Antibody Fv design against a glycosyl hydrolase family 31 C-terminal domain-containing protein

Target, a bacterial glycosyl hydrolase family 31 C-terminal domain-containing protein: MICSLDFYFPGQGFESVNNQFMLGETILVAPVDKKESSRTVVLPKGKWLADDGKIYKGGKTYNMEVPLNRLPYFVLVK

Starting Fv, numbered sequentially along each chain: VH: EVQLQQSGAELARPGASVKLSCKASGYTFTDYVMQWVKQRPGQGLEWIGAIIPENGNARYIQNFKGKATLTADKSSSTAYMQLSSLASEDSAVYYCARLSRLEDGGIELYWGQGTSVTVSS VL: DIVMTQSPASLSMAIGEKVTIRCITSTDIYRRLNWYQQKPGEPPKLLISEATILAPGVPSRFSSSGYGTDFVFTIENMLSEDVADYYCLQHLGMPLTFGGGTKLEIK

All structures and binding outcomes here come from computation, not from measurement.

Round 1. VH I107T with VL R32K presumably makes the binder superior to the starting design, which has no reliable placement on the target. VH T107, in CDR-H3, hydrogen-bonds to the backbone of target loop residue D51, something an isoleucine side chain cannot do. VL K32, in CDR-L1, grazes target Y73. Neither substitution can take sole credit, and the pair becomes the reference.

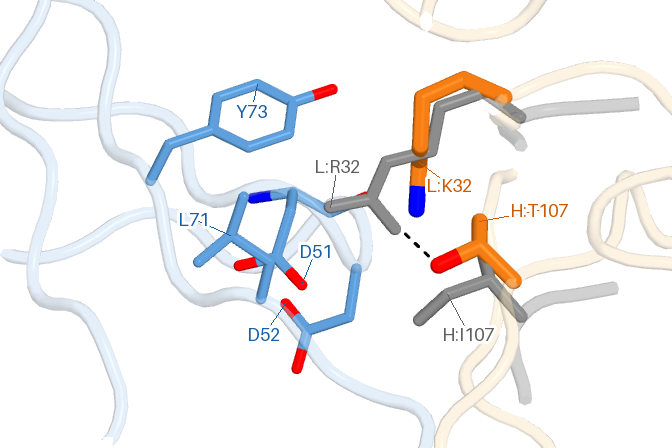
VL R32K and VH I107T near target D51, D52, L71 and Y73, with old side chains gray, new ones orange and target residues blue. Each close-up shows one of several predicted models, with close polar atoms joined by dashes; the text counts only contacts that most of the models share.

Round 2. Adding VH S100M should leave binding about the same. Serine and methionine alike only brush target D52 from CDR-H3, so the longer side chain finds no new partner. The hydrogen bonds from VH T107 to target D51 and from the VL H91 backbone to target Y73 disappear without evident cost. The reference stays.

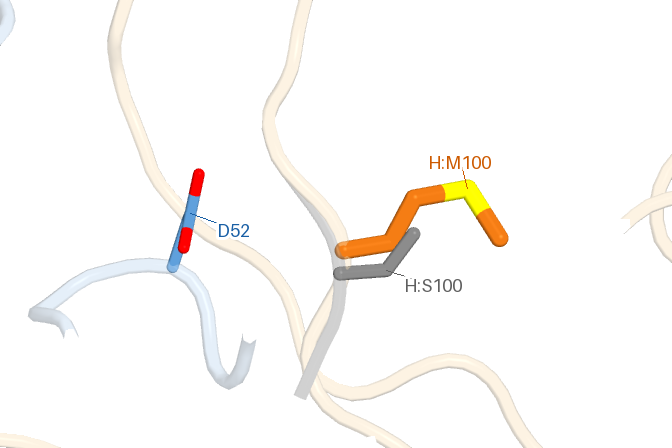
VH S100M beside target D52.

Round 3. VH I52Y, N55W and R101N together are predicted to make the binder stick less tightly. In the reference's CDR-H2, VH I52 rests against target K47, I55 and V77, and VH N55 hydrogen-bonds to the target K78 backbone. VH R101, in CDR-H3, forms a salt bridge with target D52 and bonds to the target E65 backbone, despite lying against the like-charged target R70. The variant has no dependable pose and is dropped. Aromatic crowding and the lost charge are both plausible causes.

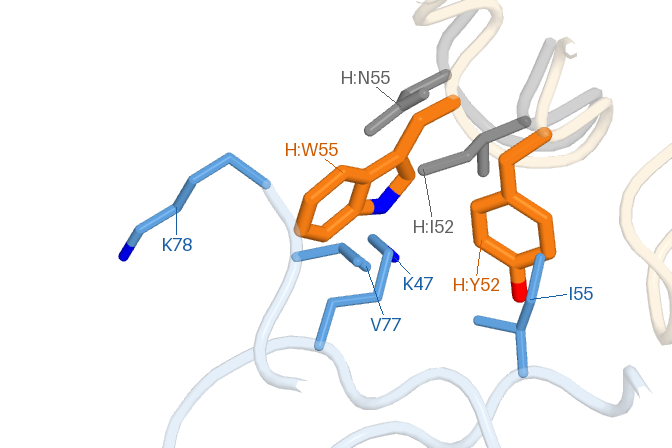
VH I52Y and N55W, overlaid on the reference pose, with target K47, I55, V77 and K78.

Round 4. The expected effect of VH N55E with S100P on affinity is strongly detrimental. Glutamate lengthens the side chain that bonded to the target K78 backbone, while proline constrains CDR-H3 next to VH R101. Either could explain why the model no longer settles on a complex. Both are discarded.

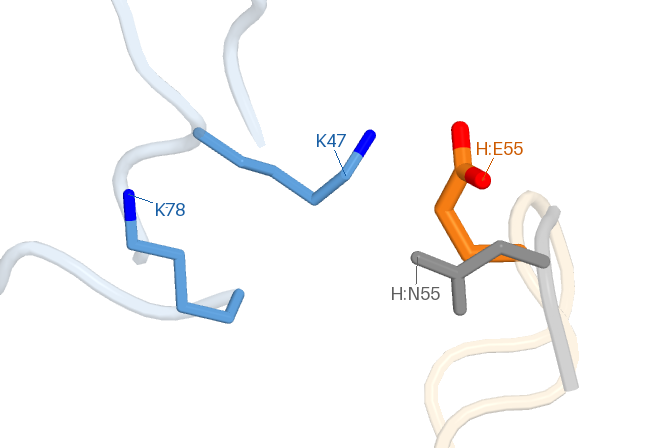
VH N55E, overlaid on the reference pose, with target K47 and K78.

Round 5. VL M94L renders the modelled binder far less sticky. The CDR-L3 methionine only skims target L49, yet with leucine the placement becomes uncertain. So light a contact does not explain the result, though a branched side chain may fit less easily than a flexible one. Methionine stays.

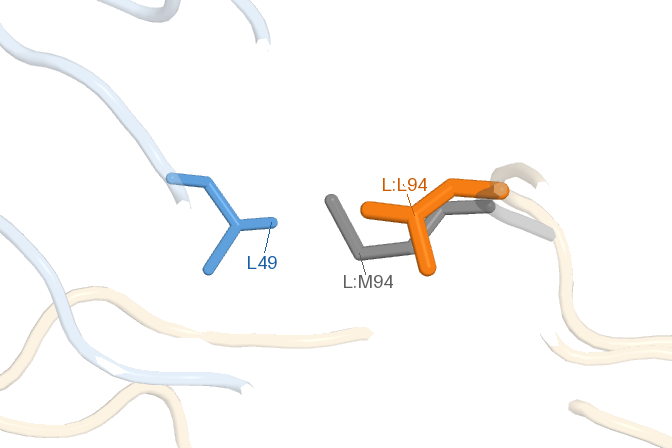
VL M94L, overlaid on the reference pose, with target L49.

Round 6. VH Y32R with G105K presumably makes the binder far inferior to the reference. The CDR-H1 tyrosine lies against target G53 and K54, and the CDR-H3 glycine passes lightly by target P67, N69 and R70. Both substitutions bring positive charge toward basic target residues, and one also removes a glycine, which may explain the lack of a credible pose. Neither is kept.

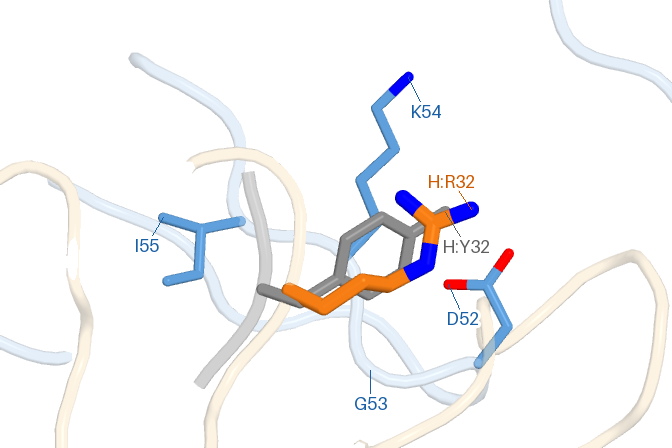
VH Y32R, overlaid on the reference pose, with target D52, G53, K54 and I55.

Round 7. Adding VH E54K, VL R31K and VL K32P should make binding much weaker. In the reference, VH E54 in CDR-H2 forms a salt bridge with target K47, and a lysine would likely repel that partner. In CDR-L1, VL R31 hydrogen-bonds to the target N69 backbone, and proline could distort the loop beside target Y73. The variant cannot be placed reliably, so the causes remain entangled, and it is set aside.

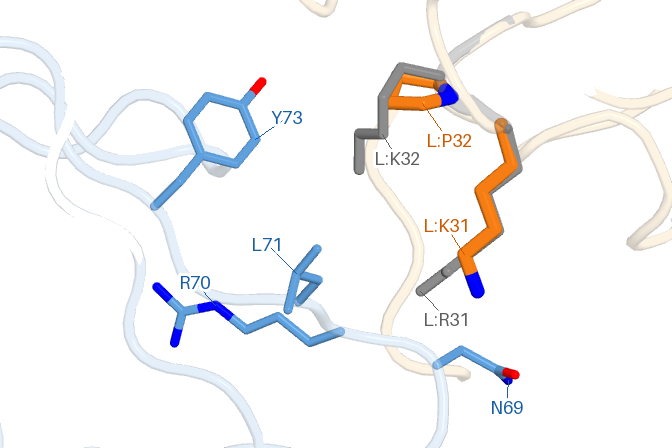
VL R31K and K32P, overlaid on the reference pose, with target N69, R70, L71 and Y73.

Round 8. Put simply, VH T107I with VL I53T is predicted to make the binder stick much less tightly. The first removes the hydroxyl that bonds to the target D51 backbone. The second shrinks a CDR-L2 side chain resting on target N69. No trustworthy pose remains, which fits a useful role for VH T107 without isolating it. The reference is unchanged.

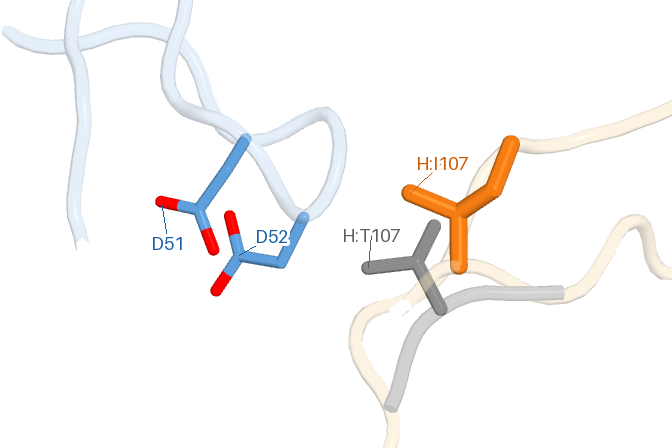
VH T107I, overlaid on the reference pose, with target D51 and D52.

Round 9. The expected effect of VL R31E, I53K and L92N on affinity is detrimental. VL R31 and I53 both engage target N69, and these substitutions reverse the charge of one and add charge to the other. VL L92, in CDR-L3, leans on target Y73 and hydrogen-bonds to it through its own backbone; asparagine offers that ring less nonpolar surface. Any of these could account for the unresolved pose, and none is retained.

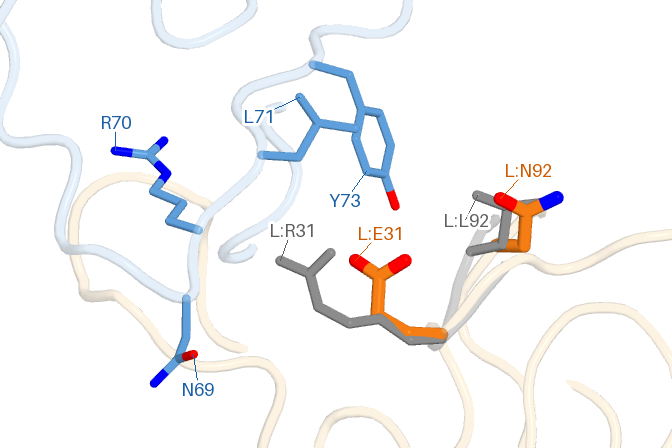
VL R31E and L92N, overlaid on the reference pose, with target N69, R70, L71 and Y73.

Round 10. VH I52W renders the binder less sticky in the prediction. Isoleucine fits against target K47, I55 and V77, whereas tryptophan leaves the complex ill defined. This strand surface probably has too little room for a large ring, consistent with the tyrosine in round 3. Isoleucine stays.

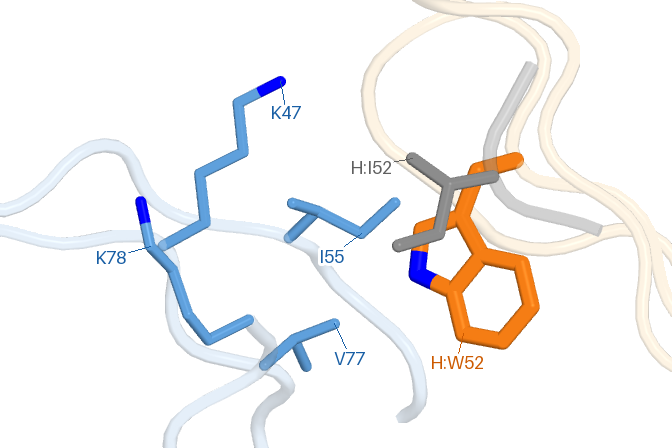
VH I52W with target K47, I55, V77 and K78.

Round 11. VH N55D presumably makes the binder superior to the reference. The hydrogen bond to the target K78 backbone gives way to a salt bridge with target K47. Elsewhere, VH V33 gains a backbone-to-backbone bond with target G53, while VH I52 leaves target V77 and VH N57 loses its bond to the target K78 backbone. Aspartate likely suits this lysine-rich patch by adding charge without bulk; the glutamate of round 4 was longer and came with a proline. This becomes the reference.

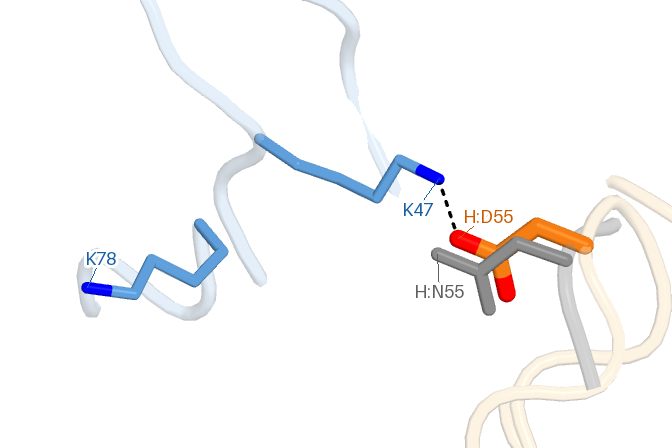
VH N55D with target K47 and K78.

Round 12. Adding VH E103D should make binding weaker. The CDR-H3 glutamate just reaches target P67, and the shorter aspartate makes no lasting contact. Since the charge is unchanged, reach or loop shape may matter, though the lost contact is too faint to explain much. Glutamate stays.

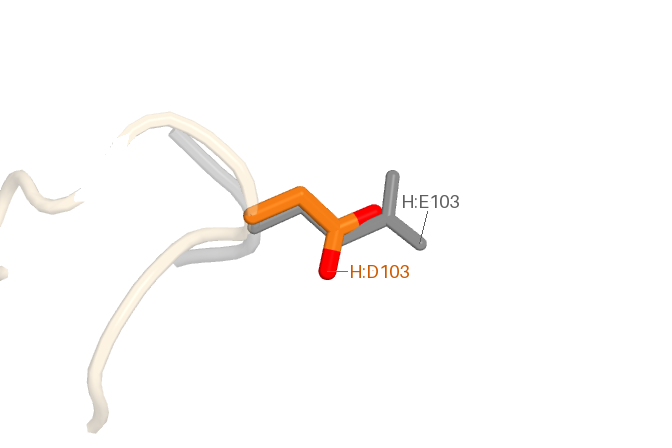
VH E103D, with no target residue near enough to draw.

Round 13. Put simply, VL L92R is predicted to make this binder stick less tightly. The backbone hydrogen bond to target Y73 survives, but arginine does not lie against the ring as leucine does. In this reference, it apparently gives up a nonpolar contact and gets nothing back. It is not adopted.

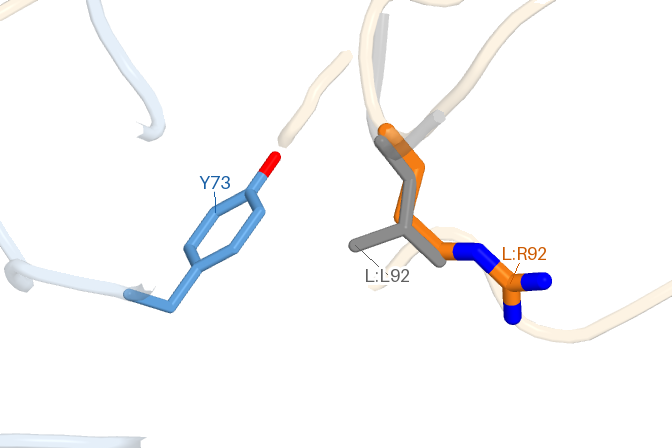
VL L92R beside target Y73.

Round 14. The expected effect of VH Y32M with E103Y on affinity is strongly detrimental. VH M32 still meets target G53 and K54, VH Y103 still grazes target P67, and VH L99 even gains contact with target D52. The contacts do not explain the decline; losing the CDR-H1 ring or the CDR-H3 charge might. Both substitutions are dropped.

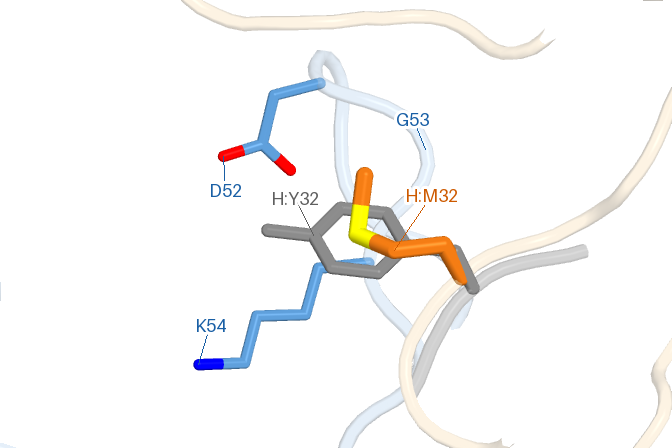
VH Y32M with target D52, G53 and K54.

Round 15. VH S100D, VH G105L and VL L92V render the modelled binder far less sticky. Aspartate brings a like charge toward target D52, leucine adds bulk where glycine skirts target P67, N69 and R70, and valine shortens the side chain lying on target Y73. With no convincing pose, these possible causes cannot be separated. The reference stands.

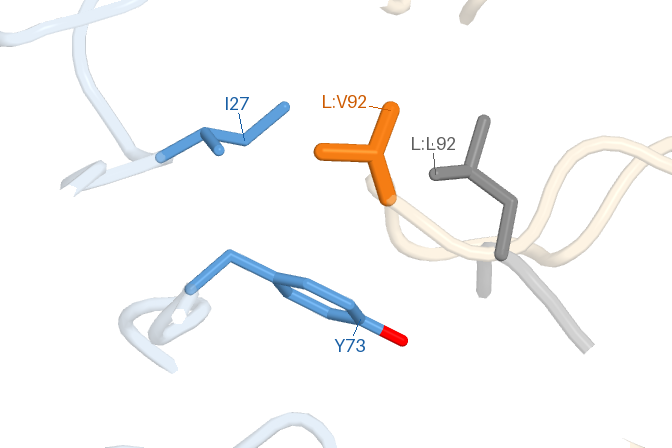
VL L92V with target I27 and Y73.

Round 16. VH G105S presumably makes the binder far inferior to the reference. Glycine has only glancing contact with target P67, N69 and R70, yet even serine leaves the placement in doubt. CDR-H3 may need a backbone conformation that favors glycine, or may have no space for a side chain here. Either reading fits rounds 6 and 15, and glycine stays.

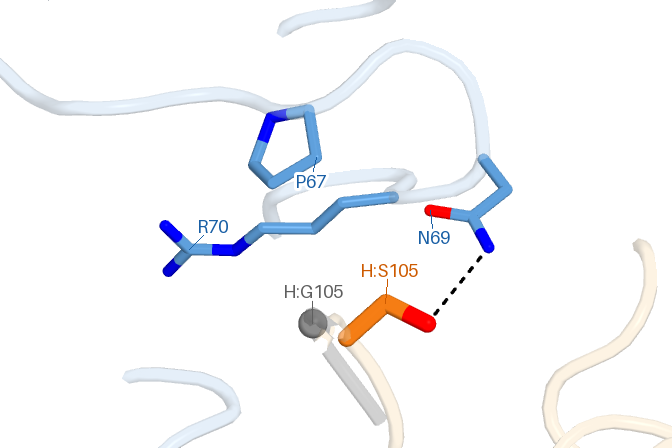
VH G105S with target P67, N69 and R70.

Round 17. Adding VH V33L, N57D and R59W should make binding tighter. In CDR-H1, VH L33 keeps valine's contacts with target L49 and I55 and its backbone bond with target G53. The two CDR-H2 positions previously had no stable partners. Now VH D57 forms salt bridges with target K47 and K78, while VH W59 covers target V77 and K78 and hydrogen-bonds to the V77 backbone. Trading a positive charge for a ring and adding an acid plausibly suits these lysines, though no substitution is isolated. Elsewhere, VH Y32 and R98 engage target D52, and the VH E103 backbone bonds to target N69 in place of VH D104 and VL R31. All three substitutions enter the reference.

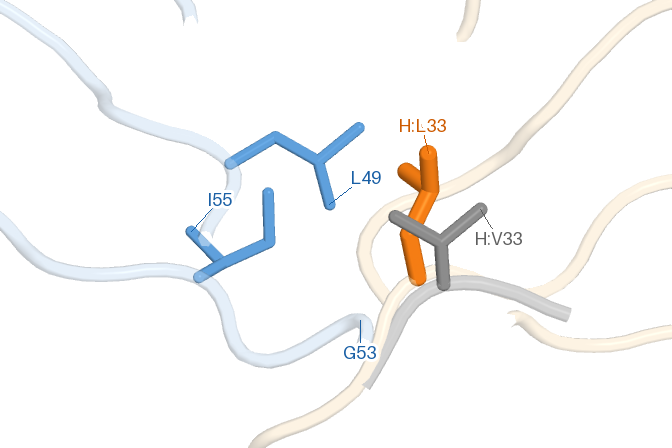
VH V33L with target L49, G53 and I55.

Round 18. Put simply, VL L92R is predicted to make this binder stick more tightly. In the current reference, VL L92 touches target I27 rather than Y73. Arginine keeps that contact and restores the backbone hydrogen bond to target Y73, as the bond from VL H91 is lost. VH L99 also shifts from target G53 to L49. The contrast with round 13 probably reflects the changed surroundings, since leucine no longer has a ring contact to give up. The substitution is kept.

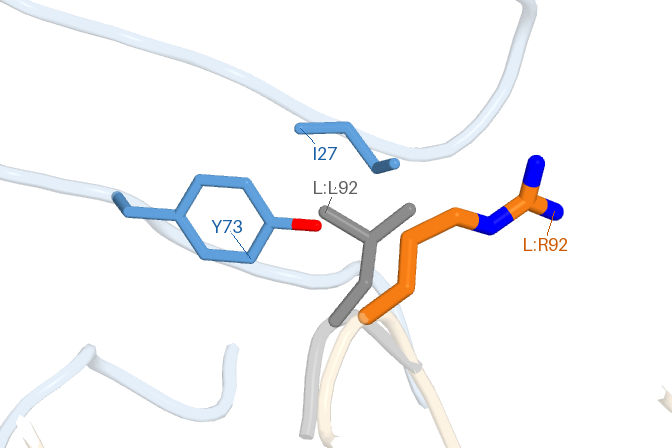
VL L92R with target I27 and Y73.

The best design overall comes from round 18 and carries VH V33L, N55D, N57D, R59W and I107T with VL R32K and L92R. Its interface is modelled with confidence, and it is predicted to bind far better than the start.

Final Fv: VH: EVQLQQSGAELARPGASVKLSCKASGYTFTDYLMQWVKQRPGQGLEWIGAIIPEDGDAWYIQNFKGKATLTADKSSSTAYMQLSSLASEDSAVYYCARLSRLEDGGTELYWGQGTSVTVSS VL: DIVMTQSPASLSMAIGEKVTIRCITSTDIYRKLNWYQQKPGEPPKLLISEATILAPGVPSRFSSSGYGTDFVFTIENMLSEDVADYYCLQHRGMPLTFGGGTKLEIK

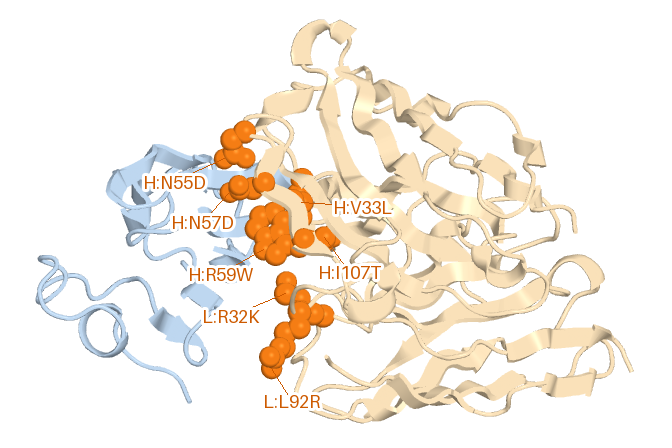
The whole final complex, with the target pale blue, the binder pale orange and side chains that differ from the start as orange spheres.

The predictions favor short acidic side chains at VH 55 and 57, facing target K47 and K78. The neighboring nonpolar strand surface takes aliphatic residues at VH 33, 52 and 99 against target L49 and I55, with VH W59 and VL M94 on target V77. CDR-H1 lies along target D52 to I55, using the VH Y32 ring and backbone bonds from VH D31 and L33.

The target's loops are best met with polar groups in these models: VH T107 and R98 bond to the backbone of target D51 and D52 respectively, and VH R101 pairs with the D52 charge. VL Y30, K32 and R92 cover target L23, Y73 and I27, although arginine at VL 92 is favored only with the later VH substitutions in place.

The predictions disfavor a large aromatic at VH 52, any tested replacement for VH G105, aspartate at VH 103 and leucine at VL 94, even though the last three positions make little side-chain contact. New positive charge facing the target's lysines or R70 also looks best avoided, though that evidence comes only from combined substitutions.